The starting design is a nanobody (VHH) that sits against a mostly helical face of its target, an ATPase from Bifidobacterium gallicum. Nothing here has been assayed: the structures and all effects on binding are a model's predictions.

Target sequence: MRYEVYFIFDRGQQLEGIVFIELLRRGYQVHVGRMGSTEIDFVAERGQQRWYIQVTWSMANEVTRERELAPLRQITDAFPRLVLTMDRTDVGTGVTADGIQIMHAVDWLLGEGTLPGQY

Starting design: QVQLQESGGGLVQAGGSLRLSCKASGITISSFVATWYRQAPGKERELVALILIEDYTATVDSVKGRFTISRDNVQNTVYLEMNNLKPEDTAVYYCNAIDNRTKRYYWGQGTQVTVSS

Structure prediction before any mutation:
């Protein structure tokens, strides 16, 4: 059923909603990022700090992994790039070879981590 | 119209237990992500527990093993079971629900929990 497929697709959107509320609560200004024809889930700003954030349920699938990472790889400034994921196997060493940080979303939400580069 | 109504707060001695309820109306809570936040006097509101639509749950470390979030879809209610309460748990507790489809979110009005030593 089309409706059931829509619910499965929405798991990442559930997590995006919680992350959005928590970013606001932590005092960030939050925007949807658009870099040319690509979108980044959140651009979070506080003071002179900026973070580029993708939120996903899982990116164990190669197609999904490229879809989540590609927009972050197009960032040309030096501000930190972060993926929040529900799949702990996605976290690996916590950073990709090209410097994208990866954290478990629940660990971040519940205060287990802070945004990269934050004092 | 959508409303979240918290209840079950009150005054309890340290070591005691309370069960908070967040009764939803105007929405079907099983389609929502729900959270509990708390705000102690002079502090910012902080996340305490969450429950996703597929019943994945998590709690902050300071309440791990003492608090349990759950949902009863028949009663259209989210619960926070609080055991072994400590004075530092004293706060106004708020439930929040976010509608996965519309991205709208709702807050309850809060319920006071006071834990005396």
């Amino acid at each position: 059923m089309r409706y059931e497929v829509y619910f499965i697709f929405d798991r990442g959107q559930q997590l995006e909603g919680i992350v959005f509320i928590e970013l606001l609560r932590r005092g960030y200004q939050v925007h949807v990022g658009r870099m040319g024809s690509t979108e980044i889930d959140f651009v979070a700003e506080r003071g002179q700090q900026r973070w580029y954030i993708q939120v996903t349920w899982s990116m164990a699938n190669e197609v999904t992994r490229e879809r989540e990472l590609a927009p972050l790889r197009q960032i040309t400034d030096a501000f930190p790039r972060l993926v929040l994921t529900m799949d702990r196997t996605d976290v690996g060493t916590g950073v990709t070879a090209d410097g994208i940080q990866i954290m478990h979303a629940v660990d971040w939400l519940l205060g287990e981590g802070t945004l990269p580069g934050q004092y | 119209q959508v409303q979240l109504q918290e209840s079950g707060g009150g005054l309890v001695q340290a070591g005691g237990s309370l069960r908070l309820s967040c009764k939803a109306s105007g929405i079907t809570i099983s389609s929502f992500v729900a959270t509990w936040y708390r705000q102690a006097p002079g502090k910012e509101r902080e996340l305490v527990a969450l429950i996703l639509i597929e019943d994945y749950t998590a709690t902050v470390d300071s309440v791990k093993g003492r608090f349990t979030i759950s949902r009863d879809n028949v009663q259209n209610t989210v619960y926070l079971e609080m055991n072994n309460l400590k004075p530092e748990d004293t706060a106004v507790y708020y439930c929040n629900a976010i509608d996965n489809r519309t991205k709208r979110y709702y807050w309850g009005q809060g319920t006071q929990v006071t834990v005396s030593s």

Numbering runs sequentially along each chain and follows no antibody scheme. The binder lies along the target helix that carries R11, Q14, G17, I18, F20, I21, E22 and R25. In CDR2, E54 forms a salt bridge with target R11, the backbone of I53 hydrogen-bonds to target Q14, and L52 and Y56 reach target W57 and M86, respectively. V33 in CDR1 rests on target Q14 and I18. In CDR3, N100 meets target Q14, I98 covers target G17, and Y105 lies across target F20 and I21.

The framework also takes part. Binder Y37 hydrogen-bonds to target E22, and the backbone of binder R45 to target R25. Binder W107 leans on target I21, and binder L47 on target L109 and L110. Each candidate is made from the incumbent, the best design so far, and compared with it.

The first candidate, T59P+Y105L, sharply reduces predicted binding. In the incumbent, T59 in CDR2 only grazes target L110, while Y105 covers target F20 and I21. The candidate cannot be placed reliably, so it offers no new contacts to inspect. Proline may strain the backbone, and leucine may be a poor replacement for a broad ring, but the two effects cannot be separated.

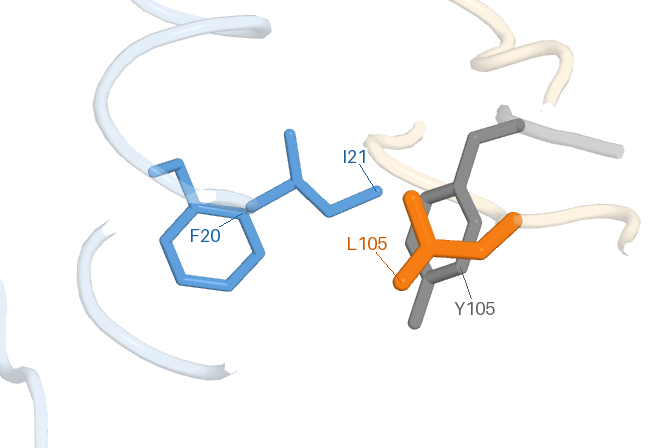
Y105L beside target F20 and I21, with the old side chain gray, the new one orange and the target's residues blue. In every panel, a dashed line is a polar contact in that particular model; the discussion ignores those that don't recur across predictions.

E54W+R101Y is strongly disfavored by the calculation. Tryptophan removes the charge that pairs binder E54 with target R11 and adds considerable bulk to CDR2. R101, in CDR3, has no lasting contact to lose. No dependable complex emerges to show which substitution is responsible, and the starting design stays.

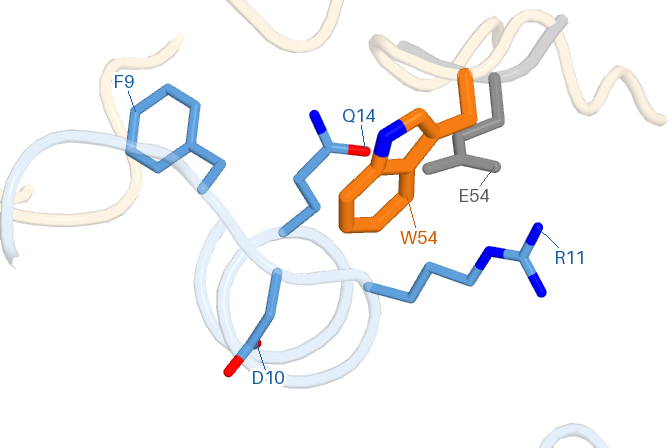
E54W with target F9, D10, R11 and Q14.

With S31T, computed binding goes up, and this candidate becomes the incumbent. Neither serine nor threonine at this CDR1 position holds a steady contact with the target, so contacts do not explain the gain. The branched side chain may help shape the loop.

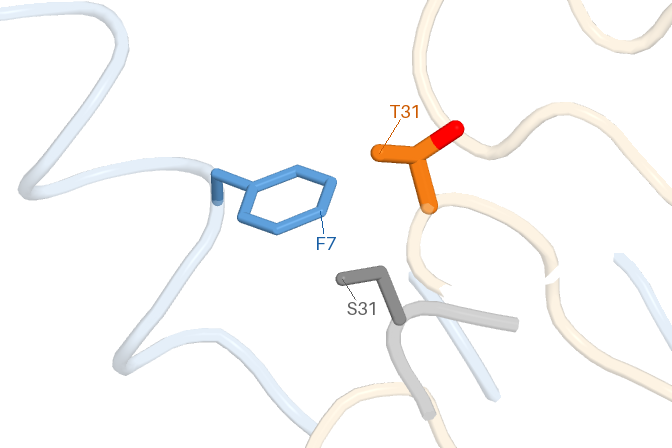
S31T with target F7.

Y105F leaves predicted binding essentially unchanged and is not kept. The incumbent's tyrosine lies against target F20, I21 and L24, and phenylalanine retains I21 and L24. The hydroxyl therefore seems dispensable, as one might expect on a patch of nonpolar side chains.

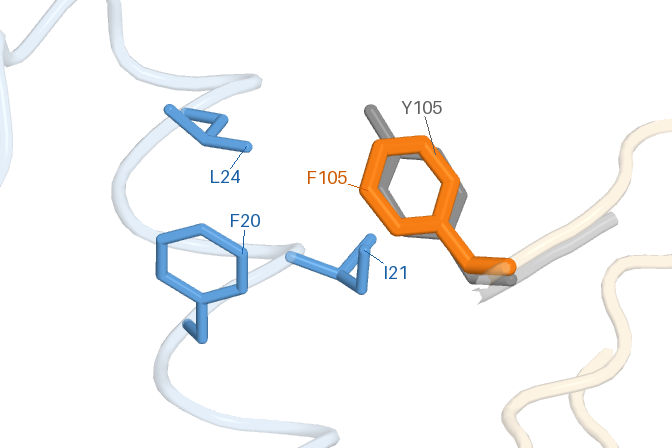
Y105F with target F20, I21 and L24.

V33S+I98V outperforms the incumbent in silico, and both substitutions are carried forward. In CDR1, serine keeps valine's contacts with target Q14 and I18 and adds a hydrogen bond to the Q14 backbone. In CDR3, the shorter V98 stays on target G17 and I21 but lets go of I18. Binder Y37 and N96 now reach target I21, and binder Y56 reaches target V106, while binder V60 leaves target L110. Glycine exposes the helix backbone, so smaller side chains nearby may let the binder settle closer, though neither substitution can be credited alone.

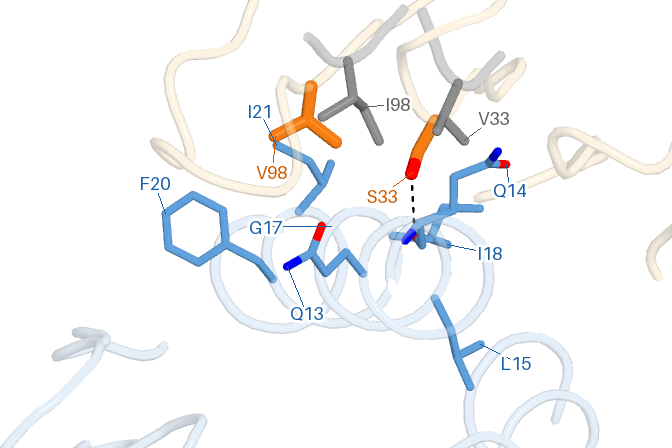
V33S and I98V with target Q13, Q14, L15, G17, I18, F20 and I21.

F32Y+Y105I is predicted to bind far more weakly. F32 in CDR1 only brushes target Q14, and tyrosine there finds no stable partner. Isoleucine at 105 keeps target F20 and I21 but misses L24, while binder L52 gains target I18. A branched aliphatic side chain may cover this patch less well than a ring, although the change at 32 could also be responsible.

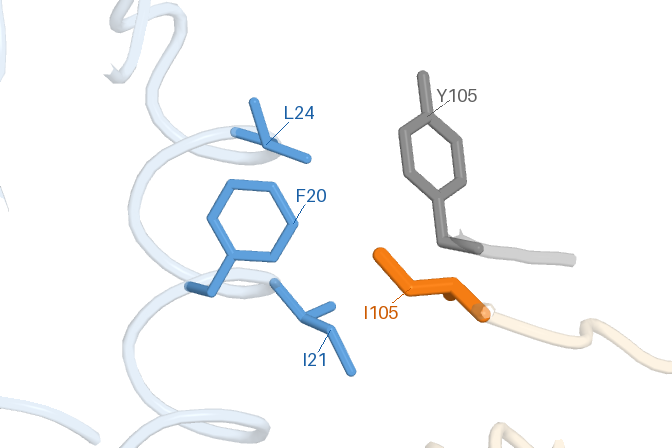
Y105I with target F20, I21 and L24.

Computed binding goes down with F32Y+L50Y. Y32 again loses the light touch on target Q14. In CDR2, Y50 keeps leucine's contact with target I18 and extends to L109. Its neighbors adjust: binder L52, Y56 and V60 gain target I18, W57 and L110, respectively, while binder L47 loses L110 and Y56 loses V106. The larger ring may disturb the surrounding fit, or Y32 may carry the cost. Either way, new contacts do not guarantee a better prediction.

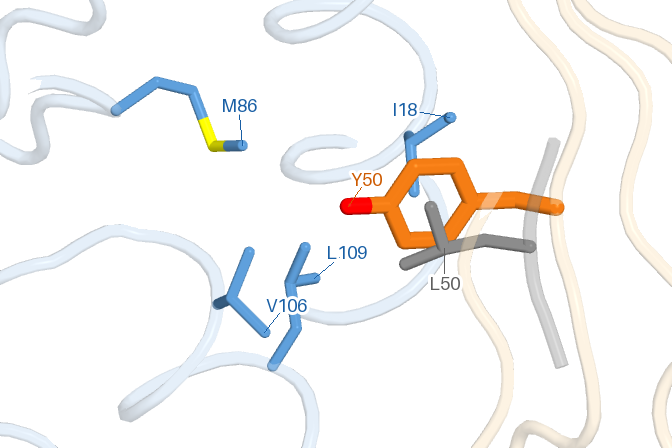
L50Y with target I18, M86, V106 and L109.

N96R greatly reduces predicted binding. N96, at the base of CDR3, rests against target I21, and with arginine there the model finds no convincing arrangement of the pair. A long, charged side chain is probably hard to accommodate beside this nonpolar residue.

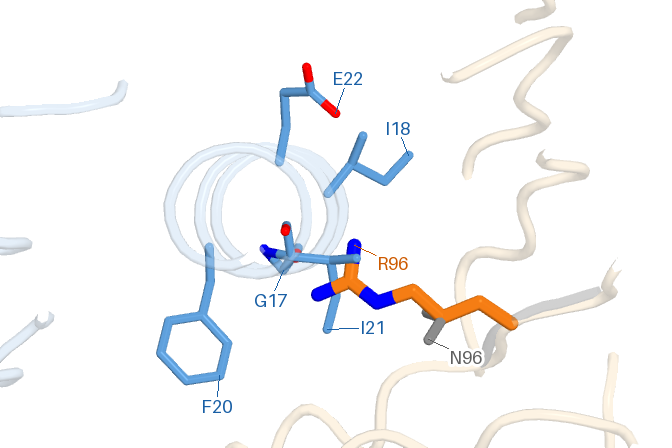
N96R, laid onto the earlier design's pose, with target G17, I18, F20, I21 and E22.

F32D+N96L underperforms by a wide margin in silico. The local contacts hardly change, since D32 still skims target Q14 and L96 still meets target I21. Farther away, binder I53 gains target R11, but K103 in CDR3 loses target F20 and F42. Replacing an aromatic residue with a charge, or a polar amide with leucine, may alter how the loops sit. The pair does not reveal which matters more.

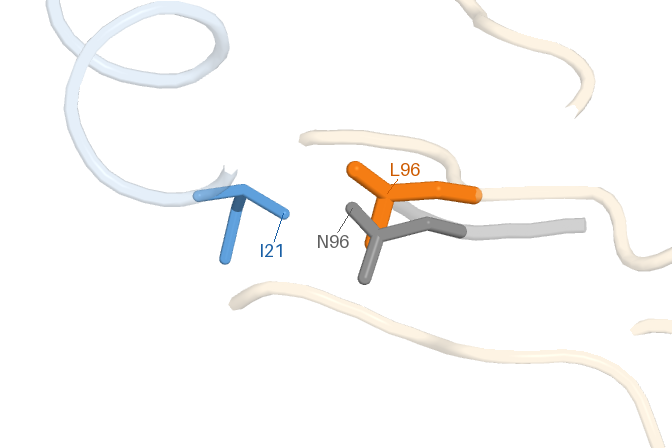
N96L with target I21.

For R101Y alone, predicted binding is about the same, and the incumbent stands. Where arginine has no persistent contact, tyrosine hydrogen-bonds to the backbone of target I8 and lies against I8 and Q13. Binder L52 also gains target I18, while binder K103 loses target F42. The contacts do not make clear why no benefit follows. The result points toward E54W as the liability in the earlier pair, although the background has since changed.

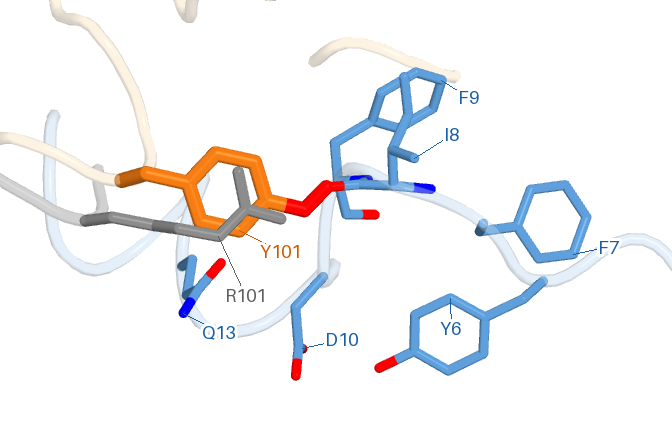
R101Y with target Y6, F7, I8, F9, D10 and Q13.

The calculation is about neutral on E54K, which is not adopted. The salt bridge and packing between binder E54 and target R11 disappear, and lysine makes no steady contact in their place. That bridge apparently contributes little, as is common for charge pairs exposed to water. If tryptophan is harmful here, its bulk or hydrophobicity is a likelier cause than the missing negative charge.

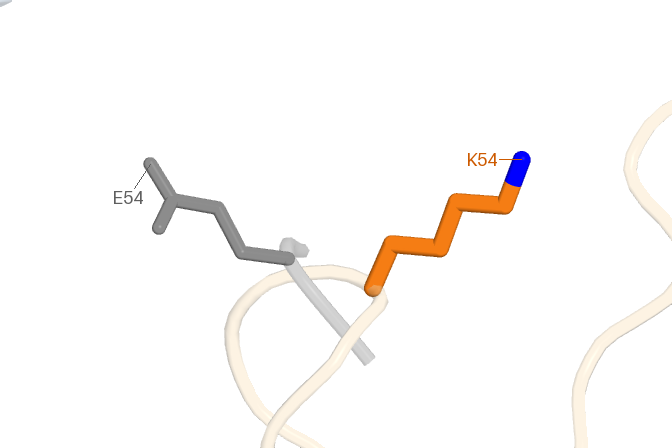
E54K, with the old binder laid onto the new pose and no target residue close enough to draw.

A34L improves predicted binding and joins the incumbent. Alanine and leucine at this CDR1 position both make only marginal contact with target I18, so the interface offers no explanation. This position usually faces the nanobody's core, where leucine might fill space and steady the neighboring residues that face the target.

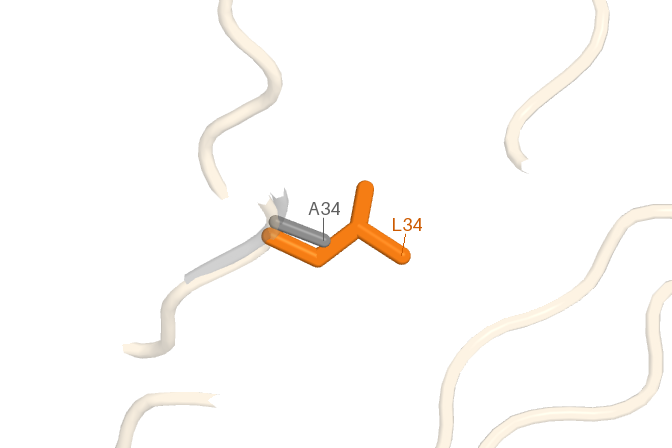
A34L, with no target residue close enough to draw.

Computed binding falls steeply with N96F. Asparagine sits against target I21, whereas the phenylalanine candidate has no trustworthy placement. Arginine, phenylalanine and, in a pair, leucine have now all been strongly disfavored at 96. The position seems to need a compact polar residue even though its target neighbor is hydrophobic.

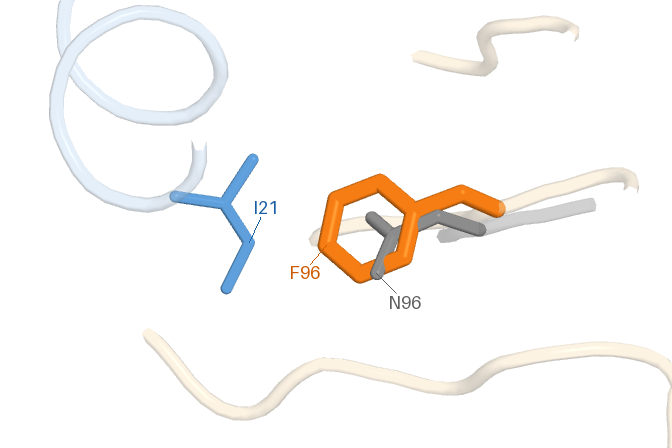
N96F with target I21.

Y56H+Y105R is heavily disfavored by the calculation. Binder Y56 normally lies on target M86 and V106, and binder Y105 on target F20, I21 and L24. The model cannot settle on a complex for the candidate. Both substitutions offer more polar side chains to nonpolar surfaces, so either could plausibly account for the loss.

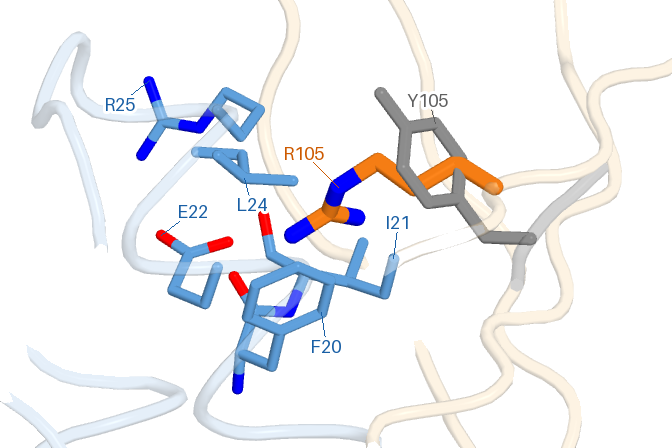
Y105R, laid onto the earlier design's pose, with target F20, I21, E22, L24 and R25.

L50R is predicted to bind much more weakly. The incumbent's leucine rests on target I18, and no reliable binding mode is found with arginine. Target E22 is nearby as a possible charge partner, but the cost of placing a charge among target I18, L109 and L110 probably dominates.

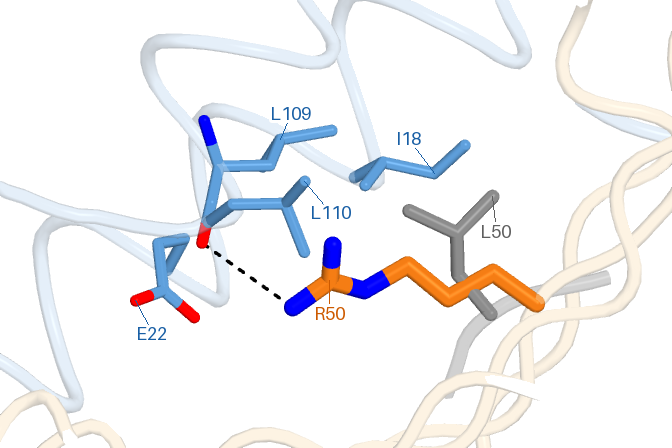
L50R with target I18, E22, L109 and L110.

L52I is favored by the calculation and is carried forward. Leucine at this CDR2 position touches target Q14, I18 and W57. Isoleucine keeps I18 and W57 and trades Q14 for R11 and L15. Binder I53 also gains target R11, and binder N100 gains a hydrogen bond to the backbone of target G17. In exchange, N100 no longer rests on target Q14, nor binder S33 on target I18. Since the two isomers are the same size, the benefit likely comes from shape, with branching nearer the backbone suiting the space between the helix and target W57.

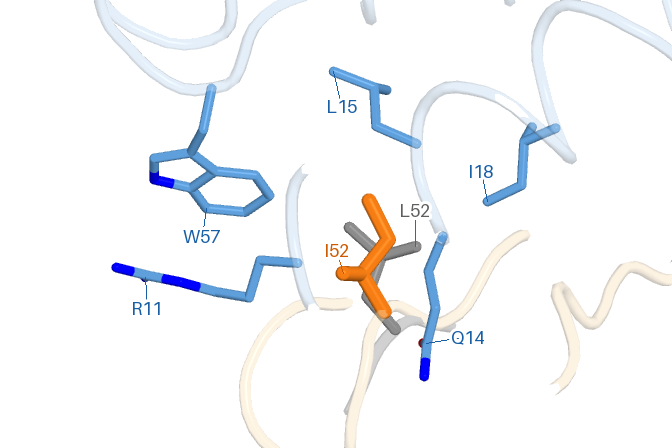
L52I with target R11, Q14, L15, I18 and W57.

T35Y+Y105L underperforms in silico and is set aside. T35 in CDR1 sits against target I18, whereas tyrosine only grazes I18 and R25. L105 gives up the ring's coverage of target F20, I21 and L24 for glancing contact with I21 and R25. The whole binder shifts, and its S33 loses target G17 and Q14, including the backbone hydrogen bond. Binder Y37 gains a hydrogen bond to target R25, and binder L50 and I53 pick up target L109 and Q14, respectively. Added bulk at 35, the missing ring at 105, or both may drive the shift.

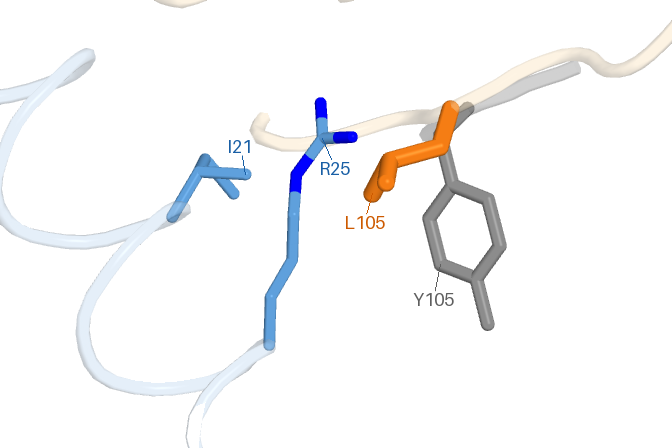
Y105L with target I21 and R25, the old binder laid onto the new pose.

The best design overall is S31T+V33S+A34L+L52I+I98V. It is predicted to bind far more tightly than the starting design, and its interface is modelled with confidence.

Final design: QVQLQESGGGLVQAGGSLRLSCKASGITISTFSLTWYRQAPGKERELVALIIIEDYTATVDSVKGRFTISRDNVQNTVYLEMNNLKPEDTAVYYCNAVDNRTKRYYWGQGTQVTVSS

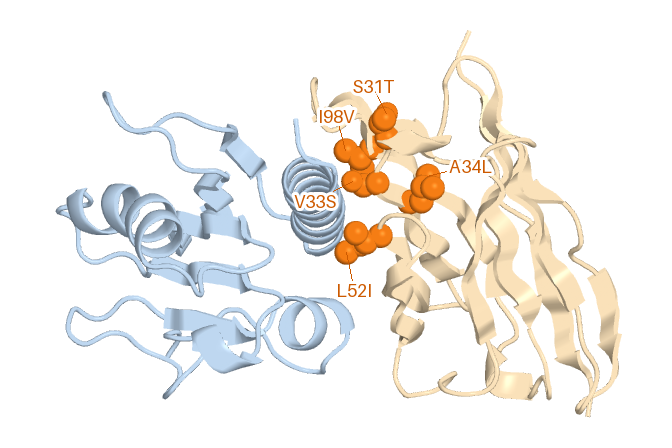
The whole final complex, with the target pale blue, the binder pale orange and the side chains that differ from the start as orange spheres.

The predictions favor a binder that fits closely along the target helix from R11 to R25. Its nonpolar center is covered by modest side chains: binder T35, L50 and I52 on target I18, and binder N96 and V98 on target I21, alongside framework W107. Position 52 does better with isoleucine than leucine, and S33 with V98 is favored as a pair near target G17. Binder S33 and N100 supply small polar groups that hydrogen-bond to the helix backbone, while the backbones of binder S30 and I53 engage target Q14. Binder T31 and L34 help as well, perhaps by supporting CDR1.

On the flanks, the predictions favor an aromatic ring, tyrosine or phenylalanine, at binder 105 by target F20, I21 and L24. The final model also keeps binder Y56 on target W57, M86 and V106, and binder L47 on target L109 and L110. Binder Y37 hydrogen-bonds to target E22, and binder E44 and K103 form salt bridges with target R25 and E16, respectively, though no candidate substitutes these three binder residues.

The clearest things to avoid are arginine at binder 50 and arginine or phenylalanine at 96. Nonaromatic residues at 105, replacements for F32, tyrosine at 35 or 50, and tryptophan at 54 are also suspect, although each appears only in pairs. Positions 54 and 101 tolerate lysine and tyrosine, respectively, without benefit. The predicted gains come from modest adjustments of size, branching and polarity in the loops around the helix.